Antibody Fv variants against a bacterial antibiotic biosynthesis monooxygenase

The target is a bacterial antibiotic biosynthesis monooxygenase: MVIVVFGTKMRADADLEDYARHSQRMRELVQQIPGFISIKGFVGEDGEEISIARFDSESAVKAWRSHPEHLLTQRRAREIFYASYWVQVCHTVRDYEWGLDTGRVNRFAASRDSG

Starting antibody Fv: VH: EVQLVQSGPELKKPGASVKVSCKASGYDISISSMNWVRQAPGQGLEWMGWISALIGEITYADDFKGRFVFSLDTSVSTAYLQISSLKAEDTAVYYCERVFPGGNWGQGTLVTVSS VL: DIQVTQSPSSLSASVGDRVTITCITSTDEDIWLNWYQQKPGKVPKLLISGATNLQPGVPSRFSGSGSGTDFTLTISSLQPEDVATYYCLQLHSKPFTFGQGTKVEIK

Predicted structure:
């Protein structure tokens, strides 16, 4: 499994409602990428926005990175939304959860594509 | 169900103008992108350009800069292609295509320009 | 501008044959490439998006492959209803460009 962590800090003058519309469109498009698993967003106390996107393979991440509307939106975001951003692309090494009723459950599955 | 329904065939004289409509249903044209594609009789497909309200972009291929104008009226979910100063070589079928997820085509509009 | 060279321009094959159509792009980038089928007198139909993603309702005998500059549409076993002209479209860099088309016929 490949995890993409994307962090952004917005410009002081960024139109946050317009950004939300673009962000929602990107969440809709990424669903169409074969091998996309999930995406979840977080807002930090300092206003930094972080998203965690999960893909089954590096090929799926590459397909999303090359998506034309994604590329165009990234360019627009650099021009009018972001003050800064960072990206980390990671492989899952270990994956498990613990629940009060379930105990520890190993969620790690063999990668479908390590590229 | 996504549908693109184009206006009917047009017979025009050289120097006239035409406006082809493409009415969308089953999705929101204000957040999706649309290609315009030309096919002259017996010829292949030719990308004319693209319009996206969300991204705020209209792009024309070089051969279509000038006399060809794309527009949207989101209040009636309709895209338009206007061609001014019609020439005989503008005789073709004109298609609208929804881009991403892709694959929704209008039925085509035959524009015939003859004396 | 990205140029796309599609080959062959036409082919004739027997029912059951494996058919391969190629589009070569002028740049080695992460090209988003669609494949379209246009039957005589009909509107184009999207078969494959993003080089490999087979669209719903498209028969499994159609497949797409490729990366870098070389992209291939394959029909594993040609059927009579596959008589059409096939086009690729690169959607990486504007202006987007169609291949010239490949006319497929039955012998």

All structures and shifts in binding described here are a computational model's predictions, not measurements.

Mutant 1. The change L:p.Thr52Ser shortens a CDR-L2 residue that has no lasting contact with the target (H: and L: mark the heavy and light chains, each numbered sequentially; target residues have no prefix). By the model, the mutant is about as likely to bind as the starting design, which is retained. L:Ser52 also stays clear of the target, probably explaining the tolerance, although L:Asp30 loses its salt bridge to Lys62 and H:Arg98 approaches the like-charged Arg25.

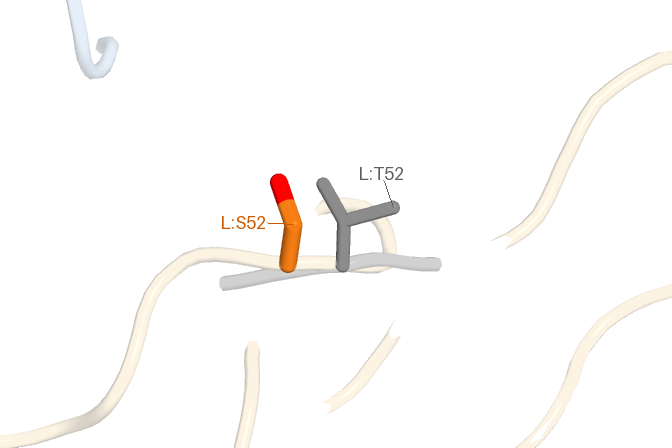
L:p.Thr52Ser, with the old side chain gray and the new one orange; target residues, blue in close-ups, are too distant to appear. These views use one predicted model apiece and draw its polar contacts as dashes; the description keeps to bonds found in a majority of the models.

Mutant 2. In CDR-H2, H:p.Glu57Arg reverses the charge of a residue that grazes Leu72. The model finds this mutant far less likely to bind, and it is set aside. No reliable bound arrangement emerges, so repulsion from nearby Arg75 and Arg76 is only a possible cause.

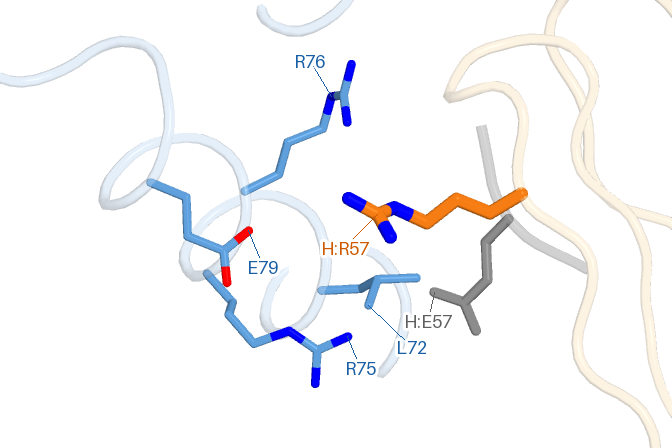
H:p.Glu57Arg laid onto the earlier design's pose, with target Leu72, Arg75, Arg76 and Glu79.

Mutant 3. H:p.Leu54Ser + H:p.Phe100Trp alters CDR-H2 and CDR-H3. H:Leu54 lies against Arg21, His22 and Arg25, with a backbone hydrogen bond to His22; H:Phe100 rests on His67 and Pro68, with a backbone hydrogen bond to Arg25. Predicted binding becomes far less likely, and the pair is dropped. The model cannot place the antibody with confidence. Serine may give up nonpolar packing and tryptophan may crowd its site, but their effects cannot be separated.

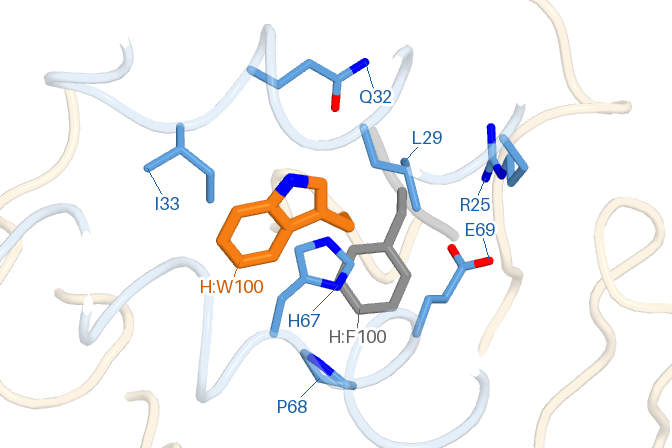
H:p.Phe100Trp with target Arg25, Leu29, His67, Pro68 and Glu69.

Mutant 4. H:p.Phe100Glu + L:p.Asp30Ala replaces the ring on His67 and Pro68, along with a CDR-L1 aspartate that forms salt bridges with Lys62 and Arg65. This mutant is far less likely to bind than the start, by the model, and is discarded. Its placement is uncertain. Putting a charge in a packing site and removing favorable charge pairs could each be costly.

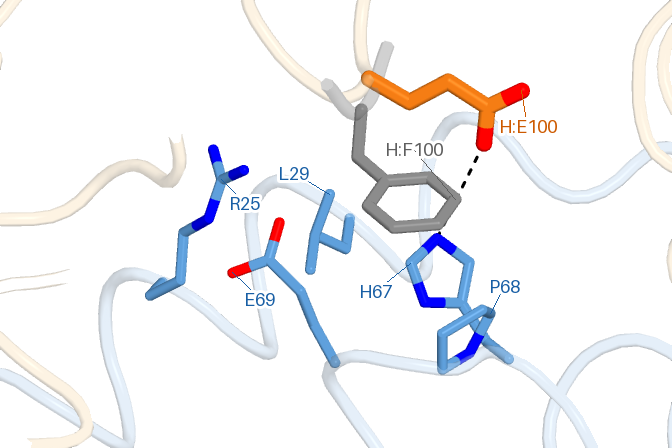
H:p.Phe100Glu with target Arg25, Leu29, His67, Pro68 and Glu69.

Mutant 5. H:p.Ser32Glu + H:p.Ser33Lys adds charges to CDR-H1, where both serines lightly touch Arg25 and H:Ser33 also brushes Glu69. The model rates binding as far less likely, so the serines stay. It yields no dependable complex; the long, charged side chains may not fit so near the target.

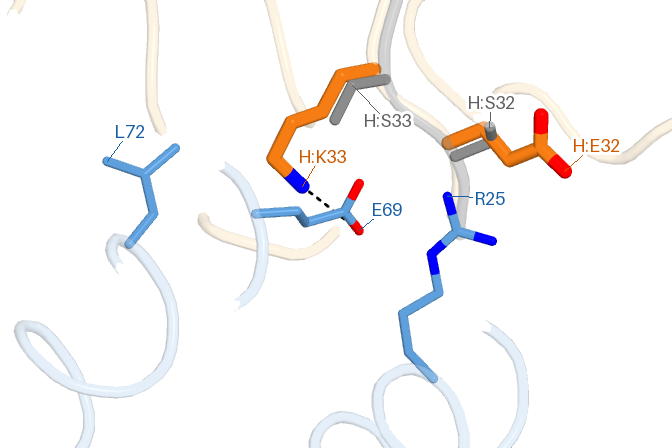
H:p.Ser32Glu + H:p.Ser33Lys with target Arg25, Glu69 and Leu72.

Mutant 6. H:p.Ser33Pro + L:p.Leu91Gly replaces the serine beside Arg25 and Glu69 and a CDR-L3 leucine that just reaches Pro68. Binding is predicted to be far less likely, and neither change is kept. The new contacts are unresolved. Proline restricts the backbone and removes its amide hydrogen, while glycine loosens it, so either could disturb a binding loop.

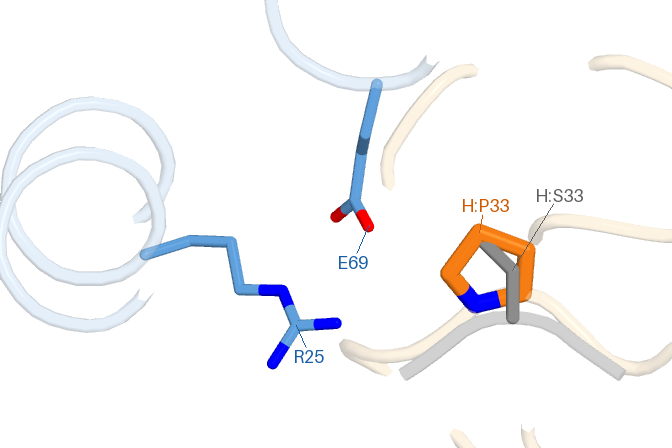
H:p.Ser33Pro with target Arg25 and Glu69.

Mutant 7. H:p.Leu54Arg changes only the leucine lying against the helical residues Arg21, His22 and Arg25. By the model, the mutant is far less likely to bind, leaving the start as the best design so far. No convincing bound arrangement is found. Leucine plausibly suits the nonpolar stems of the target's arginines, whereas another arginine brings like charges together.

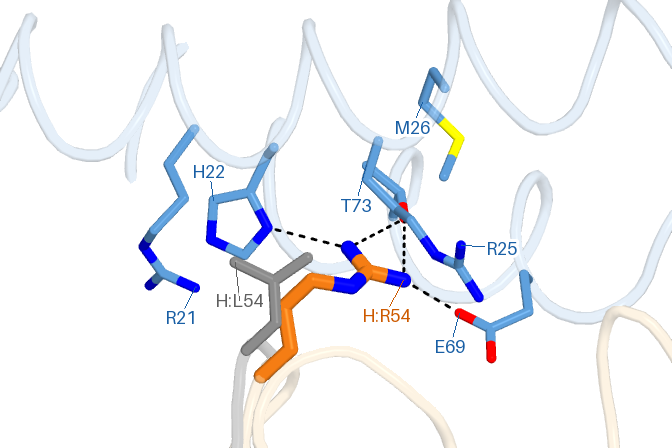
H:p.Leu54Arg with target Arg21, His22, Arg25 and Met26.

Mutant 8. H:p.Gly102Asn adds a polar side chain at a CDR-H3 position with no persistent target contact. The mutant is more likely to bind, by the model, and becomes the best design so far. H:Asn102 only skims Gln32, but H:Phe100 now packs against Glu69 and H:Pro101 against Leu29. The benefit may be indirect, with a less flexible loop seating these neighbors better.

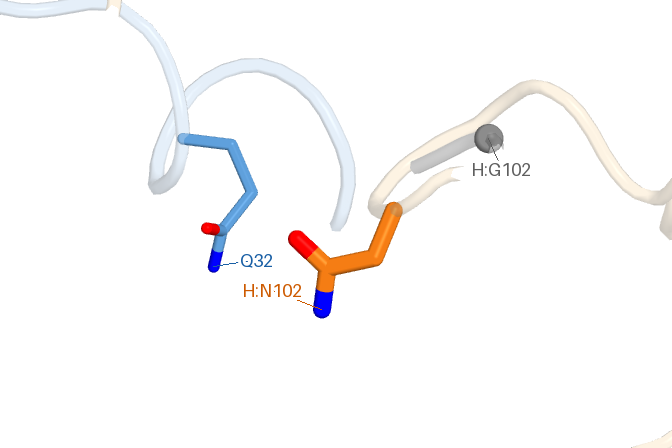
H:p.Gly102Asn with target Gln32.

Mutant 9. H:p.Ser32Gly + L:p.Lys94Phe removes a serine that now hydrogen-bonds to Arg25 and a CDR-L3 lysine near the like-charged Arg75. Modelled binding becomes more likely, and both changes are carried forward. H:Gly32 makes only faint contact with Arg25, L:Phe94 rests on Leu72, and H:Ser33, H:Trp50 and H:Ile55 gain packing against Glu69. Exchanging repulsion for a hydrophobic contact is a plausible reason, though the glycine may also contribute.

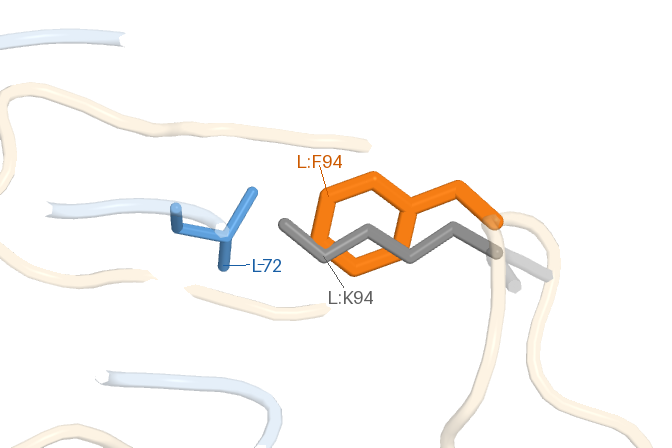
L:p.Lys94Phe with target Leu72.

Mutant 10. In CDR-H3, H:p.Pro101Glu replaces the proline that sits against Leu29 and Gln32. The model judges the mutant far less likely to bind than the best design so far, and proline stays. H:Glu101 forms a salt bridge with Arg25, but H:Ser33 and H:Trp50 lose their packing against Glu69, as does H:Ile55 against Leu72. The charge pair apparently cannot replace proline's fit and rigidity.

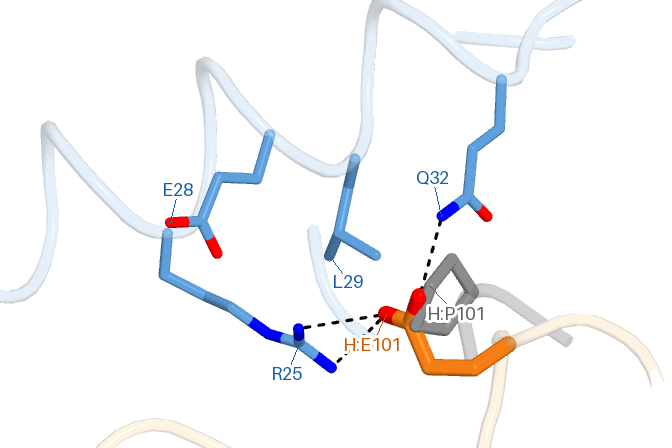
H:p.Pro101Glu with target Arg25, Glu28, Leu29 and Gln32.

Mutant 11. H:p.Ser52Phe + H:p.Gly103Ser alters residues in CDR-H2 and CDR-H3, neither in steady contact with the target. The result is more likely to bind, by the model, and is the new best design so far. H:Phe52 covers Glu69 and Leu72, while H:Ser103 stays off the target. H:Ser33 gains a backbone hydrogen bond to Glu69, H:Ile55 trades packing against Glu69 for Arg76, and L:Leu91 settles on Pro68. H:Trp50 loses its packing against Glu69, and H:Leu54 its hydrogen bond to His22. The new ring probably fills unused space, although its effect is not isolated.

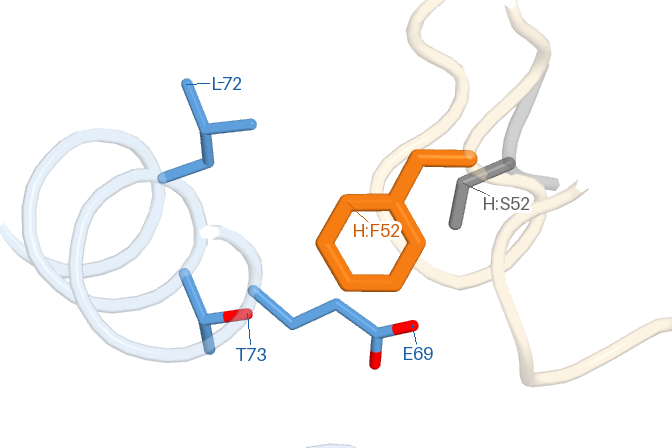
H:p.Ser52Phe with target Glu69, Leu72 and Thr73.

Mutant 12. H:p.Gly32Lys + H:p.Ile55Glu replaces a glycine that grazes Arg25 and Glu69 and a CDR-H2 isoleucine packed against Leu72 and Arg76. The computed likelihood of binding falls sharply, and the pair is rejected. H:Lys32 forms a salt bridge with Glu28 but lies against the positive Arg25. H:Glu55 hydrogen-bonds to His22 and Thr73 and still meets Leu72 and Arg76, while L:Leu91 and L:Phe94 lose their packing. Repulsion and the cost of burying charges may outweigh the new polar bonds.

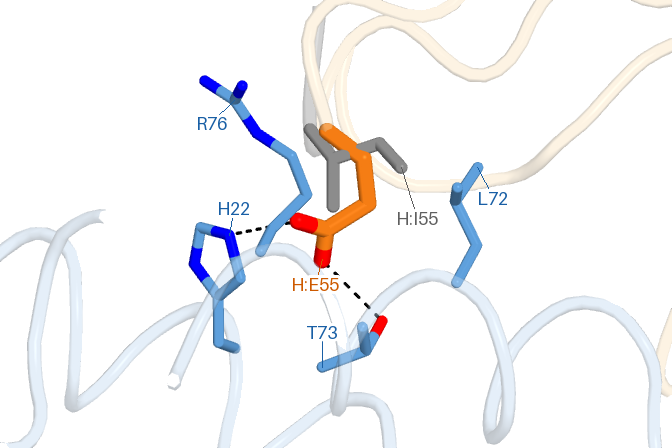
H:p.Ile55Glu with target His22, Leu72, Thr73 and Arg76.

Mutant 13. H:p.Phe52Ile + H:p.Phe100Val substitutes branched side chains for the ring on Glu69 and Leu72 and the ring on His67, Pro68 and Glu69. By the model, binding is far less likely, so both rings remain. H:Ile52 keeps Glu69 but misses Leu72. H:Val100 retains the backbone bond to Arg25 but packs against Leu29 and Gln32 instead, and H:Ser33 loses its hydrogen bonds and packing with Glu69. The smaller side chains seem unable to span the same surface.

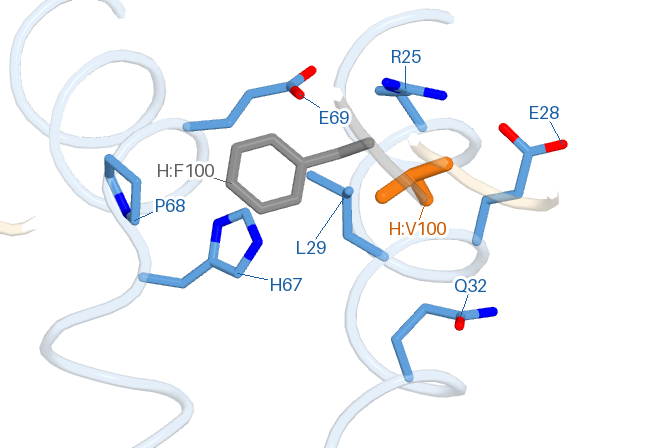
H:p.Phe100Val with target Arg25, Leu29, Gln32, His67, Pro68 and Glu69.

Mutant 14. L:p.Trp32Phe + L:p.Leu91Phe changes the CDR-L1 tryptophan on Ile33, His67 and Pro68 and the CDR-L3 leucine on Pro68. The mutant is less likely to bind in the model and is not adopted. Both phenylalanines contact Pro68, and L:Phe32 keeps His67 while exchanging Ile33 for Ser66. L:Asp30 loses its salt bridge to Lys62. These losses may explain the decline, though that bridge also disappears without penalty in mutant 1.

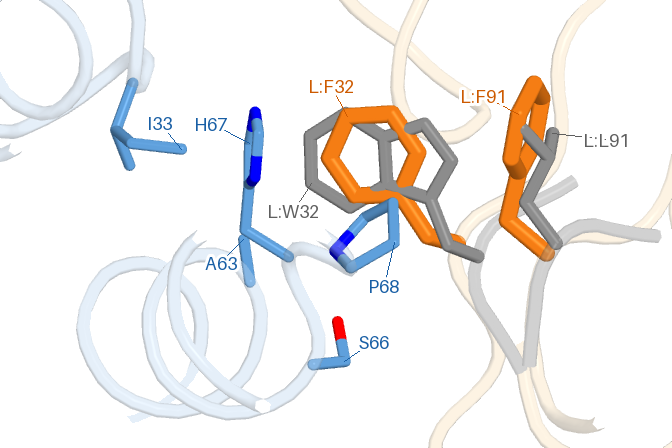
L:p.Trp32Phe + L:p.Leu91Phe with target Ile33, Ser66, His67 and Pro68.

Mutant 15. H:p.Phe52Ser + H:p.Pro101Glu removes the ring on Glu69 and Leu72 and the proline on Leu29 and Gln32. Binding is far less likely, according to the model, and the best design so far stands. H:Ser52 has no lasting contact, H:Glu101 pairs with Arg25, and H:Ser33 loses its packing and backbone bond with Glu69. Mutant 10 suggests the glutamate could suffice for the drop, and losing the ring may add to it.

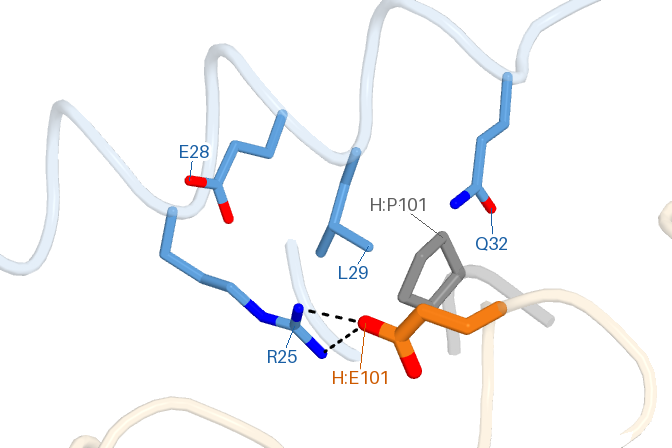
H:p.Pro101Glu with target Arg25, Glu28, Leu29 and Gln32.

Mutant 16. H:p.Phe100Leu + L:p.Phe94Trp replaces the CDR-H3 ring on His67, Pro68 and Glu69 and enlarges the CDR-L3 ring on Leu72. The model rates this mutant far less likely to bind, and it is not kept. Both new residues retain their predecessors' partners, while H:Trp50 gains packing against Pro68 and L:Trp32 against Ala63. The contacts do not explain the result.

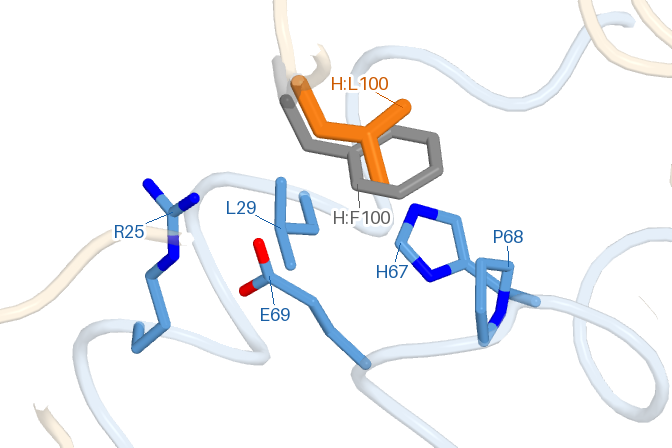
H:p.Phe100Leu with target Arg25, Leu29, His67, Pro68 and Glu69.

The best design overall is mutant 11, which carries H:p.Ser32Gly + H:p.Ser52Phe + H:p.Gly102Asn + H:p.Gly103Ser + L:p.Lys94Phe. By the model, it is far more likely to bind than the start, and its interface is predicted with confidence.

Final sequence: VH: EVQLVQSGPELKKPGASVKVSCKASGYDISIGSMNWVRQAPGQGLEWMGWIFALIGEITYADDFKGRFVFSLDTSVSTAYLQISSLKAEDTAVYYCERVFPNSNWGQGTLVTVSS VL: DIQVTQSPSSLSASVGDRVTITCITSTDEDIWLNWYQQKPGKVPKLLISGATNLQPGVPSRFSGSGSGTDFTLTISSLQPEDVATYYCLQLHSFPFTFGQGTKVEIK

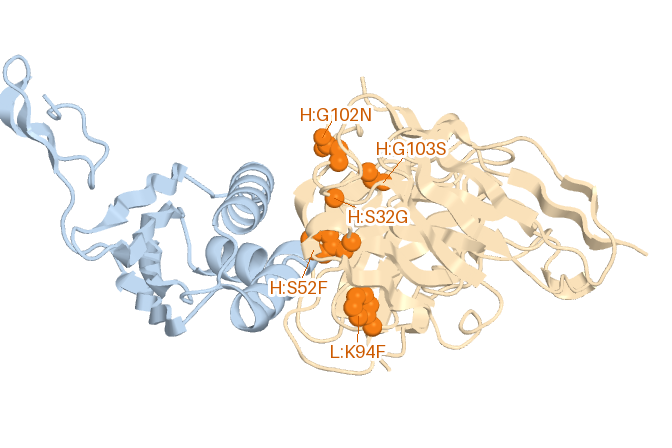
The final complex, with the target pale blue, the antibody pale orange and side chains that differ from the start as orange spheres.

Against this target, the predictions favor aromatic and nonpolar side chains over His67, Pro68, Glu69 and Leu72. H:Phe100 and L:Trp32 cover His67 and Pro68, with L:Leu91 beside them, while H:Trp50, H:Phe52, H:Ile55 and L:Phe94 surround Leu72. On the helical stretch from Arg21 to Gln32, they favor uncharged packing by H:Leu54 and H:Pro101, with asparagine preferred to glycine at H:102. Polar support comes from the small H:Ser33 at Glu69, the backbone bond between H:Phe100 and Arg25, and the acidic L:Asp30 at Lys62 and Arg65.

The predictions disfavor arginine at H:54 or H:57, near the target's own arginines, and glutamate at H:101. Paired changes also argue, less specifically, against long charged residues at H:32 and H:33 and against replacing H:Phe52, H:Ile55, H:Phe100 or L:Trp32. New salt bridges that come at the expense of packing do not improve predicted binding here.